# Tuning a minibinder against a Nocardia dioxygenase

An arginine sits on a strand of this site, offering a positive charge among leucine, valine and proline side chains. The target is a 2OG-Fe dioxygenase family protein from Nocardia, possibly one domain of it, and the binder has 63 residues. All structures and binding outcomes here are computed, not measured.

Target: MTDVTEPRTAHSLAADGVQLLPATETARRLGAGPENWGRFRRHWEELRVSRAGSGVHTRTLLRYGHFQVSLTGAFELLAHRPPGEPAAGPLTDSFTADPLLAGLLRLLLGFAAELDEATLWDVRVQPVRELAATGAATAAAPPRRAGATLLSWLLLTWDNAEGGASAFSTADGTRVLTAAPDEPGTILLADDRRILHARSGIHPIAATRPAQRDLLEVTFAPA

Starting binder: MKLIEVEIFDKGEIVTIQYDPDKDPPYVFVEFSDGSTKRVKLNKVGTESYIKIKDKIYFIDLI

Predicted complex (target, then binder):
């Protein structure tokens, strides 16, 4: 197969501002097998409904946490109740103690360090569950920046779902990458200093049950 | 017993949904605009509850 028809392997975070890590590569780097992923996914059963993203035909459930991480990879959980904290609540103790989370944060720190010489990072961690009923789709996100250095999204669960494509472009509108990952374990990475990210909503394939997407969003910004 | 009212839809046939939190099995009682009522199975996905009416899915909040 010629490389002309599949340019995926050409994208790197440093050169292009976006990168996709396939599920097999993520698992290899984290040393994660089925039991590790199974335990990690169970934390999504502890998420809380967000009224802003939920309705009769859709649900968005989340929690969030804020850490500081140094170049040594040590991370410290900061106060769970900053001003304006959403009603969804903080990360659970079991989630923050999960060794897969610690491994993931160290992996992502390596990518963030490629983008900036910061010695201390503010890290936002947001597990999210999205559900959509037949005839509805979860809300699309328009192109925007989050005011960070590194953005990342890890897919944990994809069930009965279509849509959810991510479009990455430069500020002048040049498309760099469009990706629609559906394999749990896939990570998307973006340099928020250069790249706008837009994402479409998900909707169900089979009408008899909701579409479901479980994600972990992690962002890095210099402290 | 009828403790839980679900938001009325723009064009729905549903007038009220009532749930008895003291009962097991997982059903809810749905009143339609024509005055009829039906007992409808309560489904779950993780922590979220939903019912199905005419191939439409409705998330509902139980208390």
């Amino acid at each position: 197969m010629t490389d002309v028809t599949e340019p995926r392997t050409a994208h790197s975070l440093a050169a292009d501002g976006v990168q996709l890590l396939p599920a097999t590569e993520t698992a290899r780097r984290l040393g994660a097998g089925p039991e590790n992923w199974g335990r990690f996914r169970r934390h999504w059963e502890e998420l809380r409904v967000s009224r802003a993203g939920s309705g009769v035909h859709t649900r968005t459930l989340l929690r969030y946490g804020h850490f500081q991480v140094s170049l040594t990879g040590a991370f410290e959980l900061l106060a769970h109740r900053p001003p304006g904290e959403p009603a969804a609540g903080p990360l659970t103790d079991s989630f923050t103690a999960d060794p897969l989370l610690a491994g993931l944060l160290r992996l992502l720190l390596g990518f963030a360090a490629e983008l900036d010489e910061a010695t201390l990072w503010d890290v936002r961690v947001q597990p999210v569950r999205e559900l959509a009923a037949t005839g509805a789709a979860t809300a699309a996100a328009p192109p925007r920046r989050a005011g960070a250095t590194l953005l990342s999204w890890l897919l944990l669960t994809w069930d009965n779902a279509e849509g959810g494509a991510s479009a990455f472009s430069t500020a002048d509108g040049t498309r760099v990458l469009t990706a629609a990952p559906d394999e749990p374990g896939t990570i998307l990475l973006a340099d928020d200093r250069r790249i706008l990210h837009a994402r479409s909503g998900i909707h169900p394939i089979a009408a008899t049950r909701p579409a479901q997407r479980d994600l972990l969003e992690v962002t890095f910004a210099p402290a | 017993m009828k403790l839980i009212e679900v938001e009325i839809f723009d064009k729905g046939e549903i007038v009220t949904i009532q749930y008895d939190p003291d009962k097991d099995p997982p059903y809810v009682f749905v009143e339609f605009s024509d005055g009829s009522t039906k007992r409808v199975k309560l489904n779950k996905v993780g922590t979220e509850s939903y019912i199905k009416i005419k191939d439409k899915i409705y998330f509902i909040d139980l208390i």

Initially, binder E48 and D61 form salt bridges with that arginine, target R59, while binder F59 lies against target V56 through R59, L131 and P210. Each candidate modifies the running best, which begins as this design.

## E48R + Y50L + K52Q + I57Q

Predicted affinity decreases sharply, and no reliable pose emerges. Binder E48R puts a positive charge where target R59 had an acidic partner, while Y50L and I57Q alter contacts with target P210 and A133. Repulsion is plausible but untested alone.

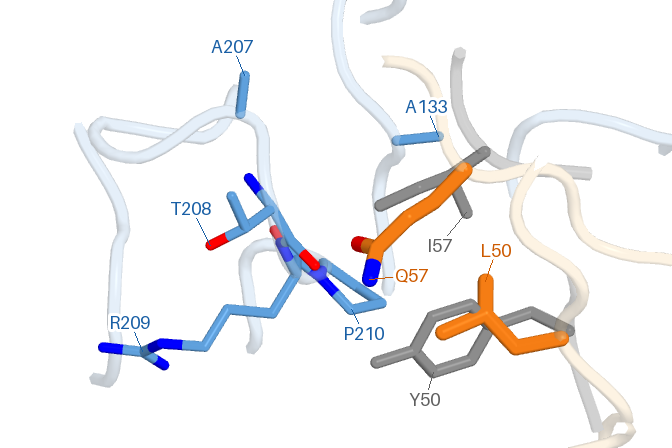
Binder I57Q and Y50L overlaid on the earlier pose near target A133 and P210, with old side chains gray, new ones orange and target residues blue. Throughout, dashed lines are the polar contacts of just the one model drawn; some don't hold up in repeat predictions, and the text doesn't count them.

## Y50F + F59W

Predicted binding is weaker, with the binder's placement uncertain. Binder Y50 loses its hydroxyl beside target P210, and the larger indole at position 59 may fit poorly where phenylalanine nestled.

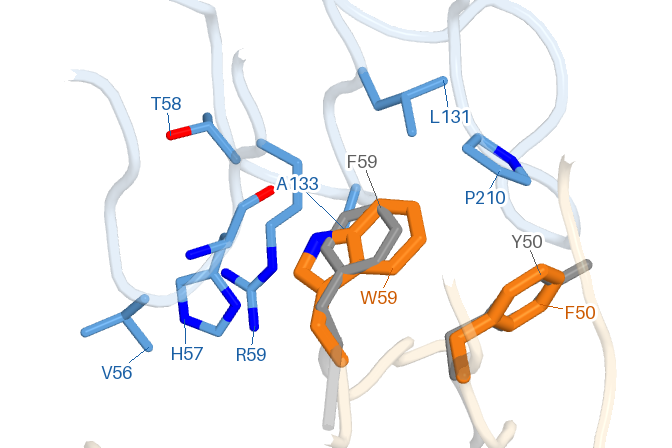
Binder F59W and Y50F with target H57, R59, L131 and P210.

## E48Y + I57V

This pair is far inferior by the score and yields no trustworthy pose. Tyrosine replaces binder E48's salt bridge with a bulky ring, possibly crowding target L61 and L131. Valine shortens the contact with target A133.

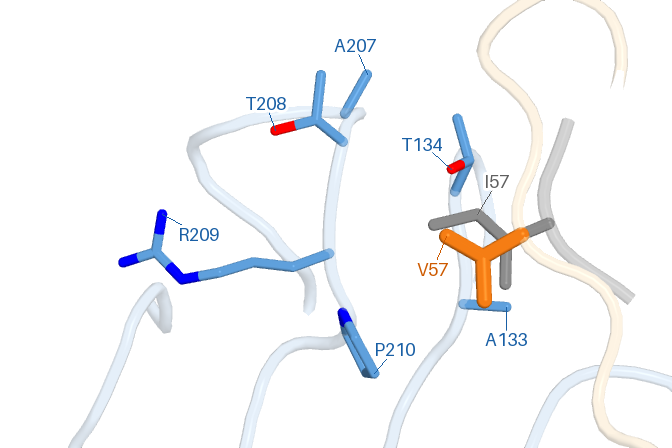
Binder I57V beside target A133, R209 and P210.

## E48R + K52E + I57L + I60V

Predicted affinity is much lower, and docking is unresolved. Binder position 48 again turns positive near target R59, position 57 changes its branching, and K52 and I60 previously only grazed the target. Their effects cannot be separated.

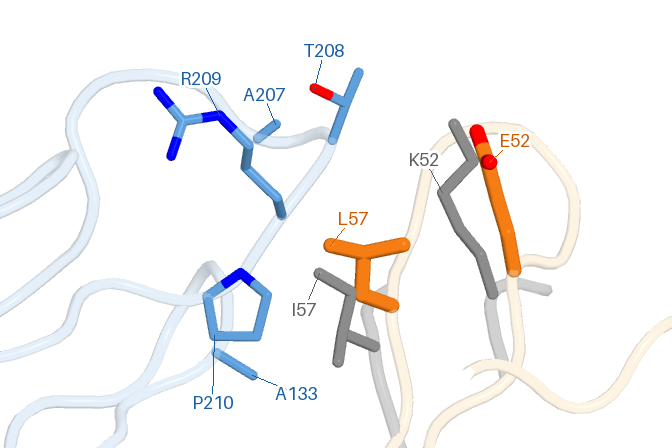
Binder I57L and K52E superimposed on the earlier pose by target A133 and T208.

## F9V + Y58R + F59I + D61R

These replacements are predicted to destabilize the complex severely, leaving no dependable pose. The binder loses three rings that touched target V56. Its D61, formerly paired with target R51 and R59, now probably repels them.

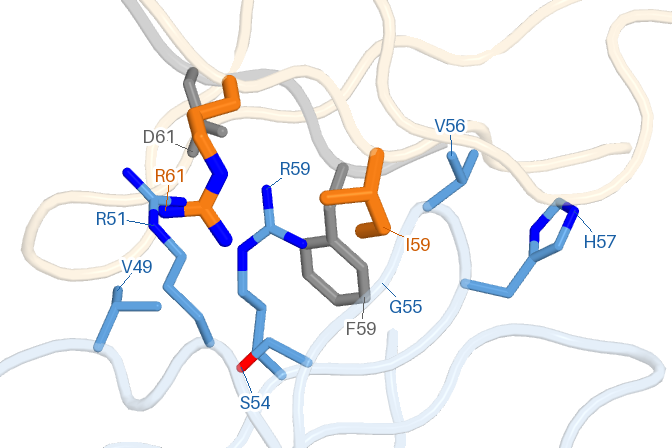
Binder F59I and D61R placed on the earlier pose near target R51, V56 and R59.

## I57V + D61A

Predicted affinity decreases, and the arrangement is doubtful. Alanine cannot maintain binder D61's salt bridges, a likelier cost than trimming one carbon from I57.

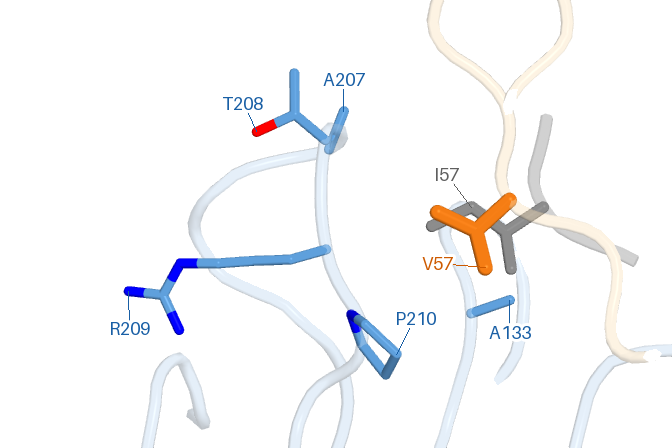
Binder I57V near target A133, T208 and P210.

## E7R + F9I + E48D + F59Y

Predicted binding is far weaker, without a credible pose. Binder E7 had no lasting contact, but F9 touched target V56. Aspartate shortens binder E48's reach toward target R59, and tyrosine adds a hydroxyl to the closely surrounded binder F59 ring.

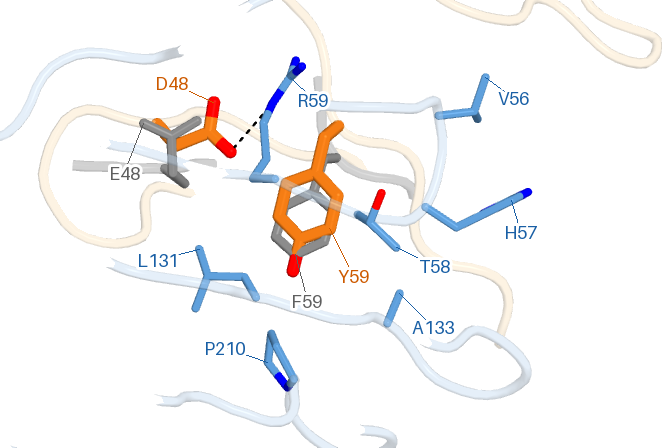
Binder F59Y and E48D with target R59, L131 and P210.

## F9V + Y58H

The candidate is inferior by the score, its pose unsettled. Both binder rings rested on target V56, and Y58 also met target H57, so smaller side chains may cover this edge less well.

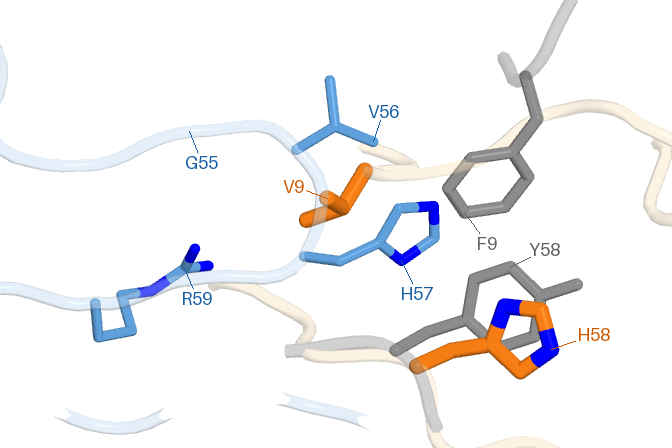
Binder Y58H and F9V beside target V56 and H57.

## V45I + E48A

This pair is predicted to stabilize the complex and becomes the running best. Binder I45 keeps target L131 and reaches Q212. Binder A48 gives up the salt bridge and touches only target L61.

Between them, binder G46 and T47 gain hydrogen bonds to target E45 and the L47 backbone, respectively. Binder F59 adds target A132, while binder I57 loses its hydrogen bond to target H57. A small residue at 48 may let the loop settle closer, although neither replacement is tested alone.

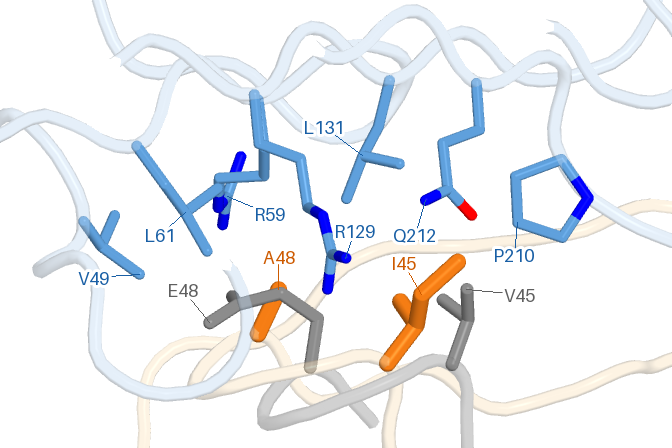
Binder E48A and V45I with target R59, L61, L131 and Q212.

## A48L + K52N + F59L + D61N

Predicted affinity is lower. Binder L48 touches more of the target, but L59 loses the ring's contacts with target H57, L131 and P210, and its backbone no longer pairs with target V56. Binder N61 drops the salt bridge, and N52 merely brushes target T208. These losses apparently outweigh the gains, including a hydrogen bond from binder D10 to target H57.

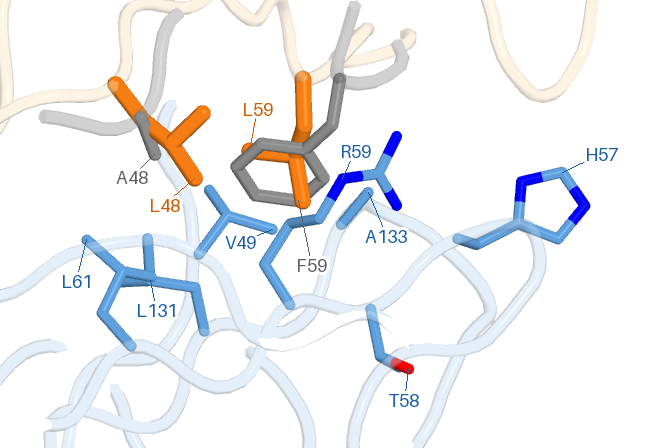
Binder F59L and A48L among target V49, R59, L61 and A133.

## T47V + Y58L

Predicted binding weakens greatly. Valine resembles binder T47 in shape and contacts target L61, but lacks the hydroxyl to bond with the target L47 backbone. Binder L58 loses target H57 and only skims V56. Either loss could matter.

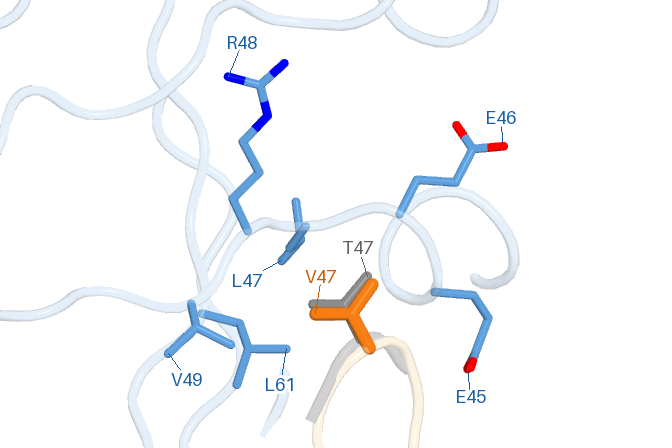
Binder T47V beside target L47 and L61.

## K52L + I57V

Predicted affinity increases, and both replacements carry forward. Binder L52 still meets target T208, and V57 retains target A133, R209 and P210. Elsewhere, binder D10 hydrogen-bonds to target H57 and binder D55 reaches target T208. Leucine may suit this spot by removing a charge near target R209. I57V's earlier setbacks may therefore reflect its companions or the different background.

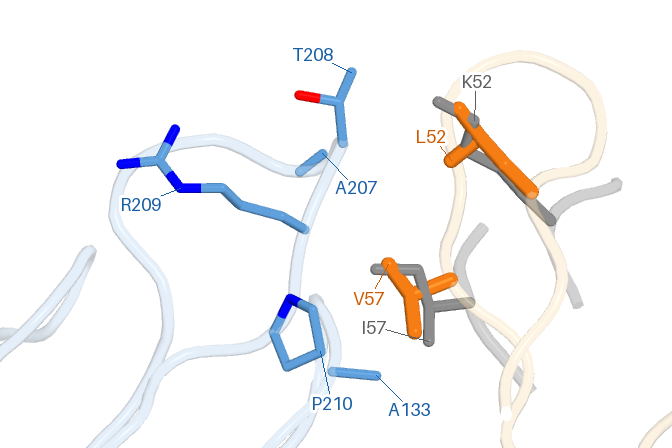
Binder I57V and K52L with target A133, T208, R209 and P210.

## F9N + D10L + P26K + D55G

Predicted binding is stronger, making this the running best. Binder positions 9 and 10 release target V56 and H57, position 26 stays clear of the interface, and G55 only grazes target A207 and T208. The contacts do not explain the gain, but F9's ring is evidently dispensable here.

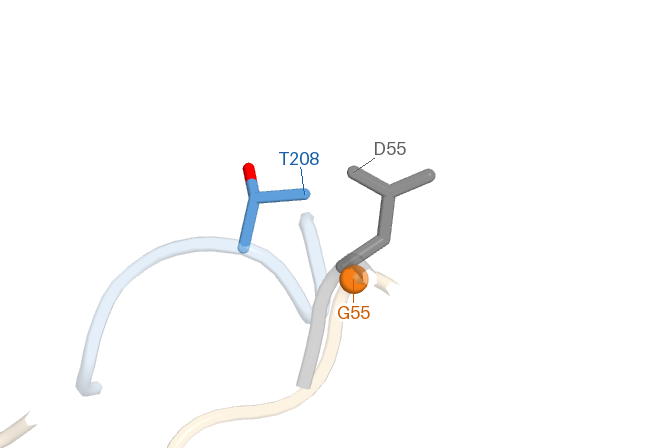
Binder D55G next to target T208.

## I45T + G46T + L52Y + F59K

Predicted affinity falls steeply, and no convincing pose remains. Lysine replaces the binder's central ring with a positive charge near target R59. Threonines alter the binder's contact with target L131 and its hydrogen-bonding glycine, while tyrosine adds bulk by target T208. Any could contribute.

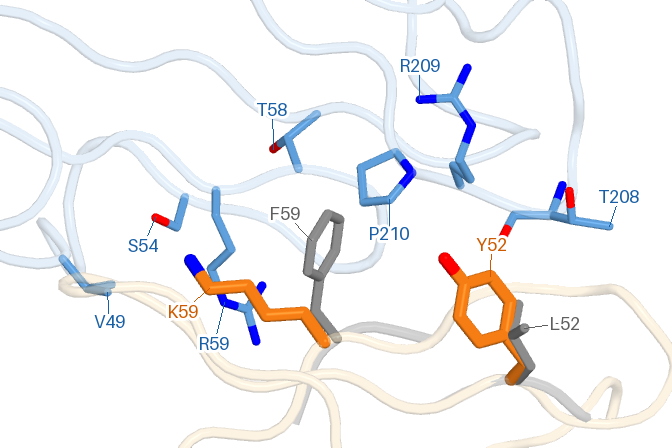
Binder F59K and L52Y mapped onto the earlier pose near target R59, T208 and P210.

## I8M + K56Q

Predicted affinity is essentially unchanged, so the running best stands. Binder position 8 has no persistent contact either way, and Q56 brushes target T134 and A207, much as lysine brushed A207.

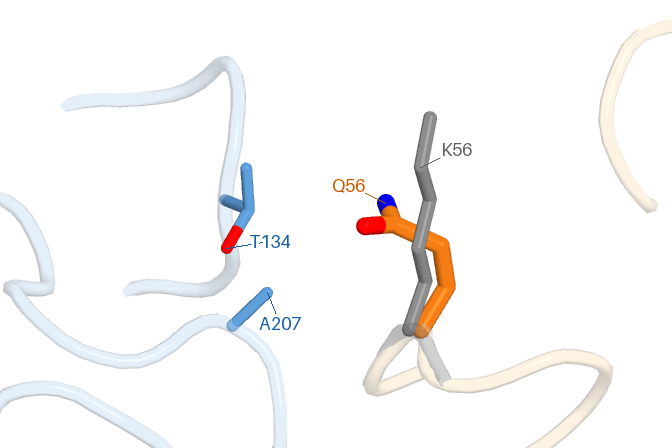
Binder K56Q near target T134 and A207.

## What this target wants

The best design combines F9N + D10L + P26K + V45I + E48A + K52L + D55G + I57V. Its predicted binding is far stronger than the start's, with a confidently modelled interface.

Final binder: MKLIEVEINLKGEIVTIQYDPDKDPKYVFVEFSDGSTKRVKLNKIGTASYILIKGKVYFIDLI

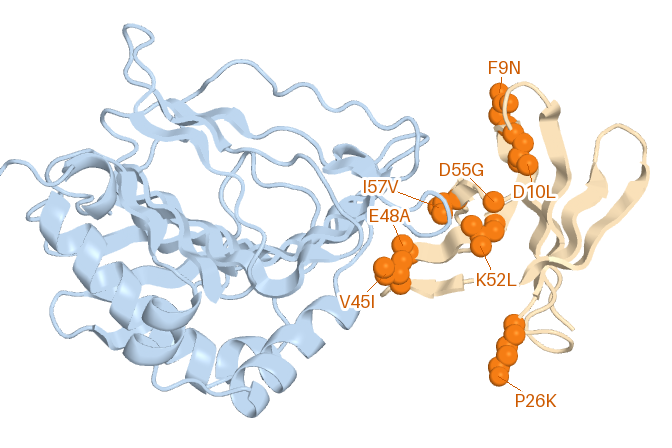
The final complex, with the target pale blue, the binder pale orange and changed side chains as orange spheres.

The predictions favor phenylalanine at binder position 59, spanning target H57 through R59, L131 through A133, and P210. Around it they favor nonpolar binder contacts: I45 on target L131, a small A48 on target L61, Y50's ring on target P210, and L52 and V57 along the target's T208 loop. Binder G46 and T47 supply hydrogen bonds, and an acidic D61 pairs with target R59.

They disfavor positive charge facing that arginine, bulk at binder 48, and replacing binder T47, Y58, F59 or D61. Because replacements always come in groups, these preferences remain inferences.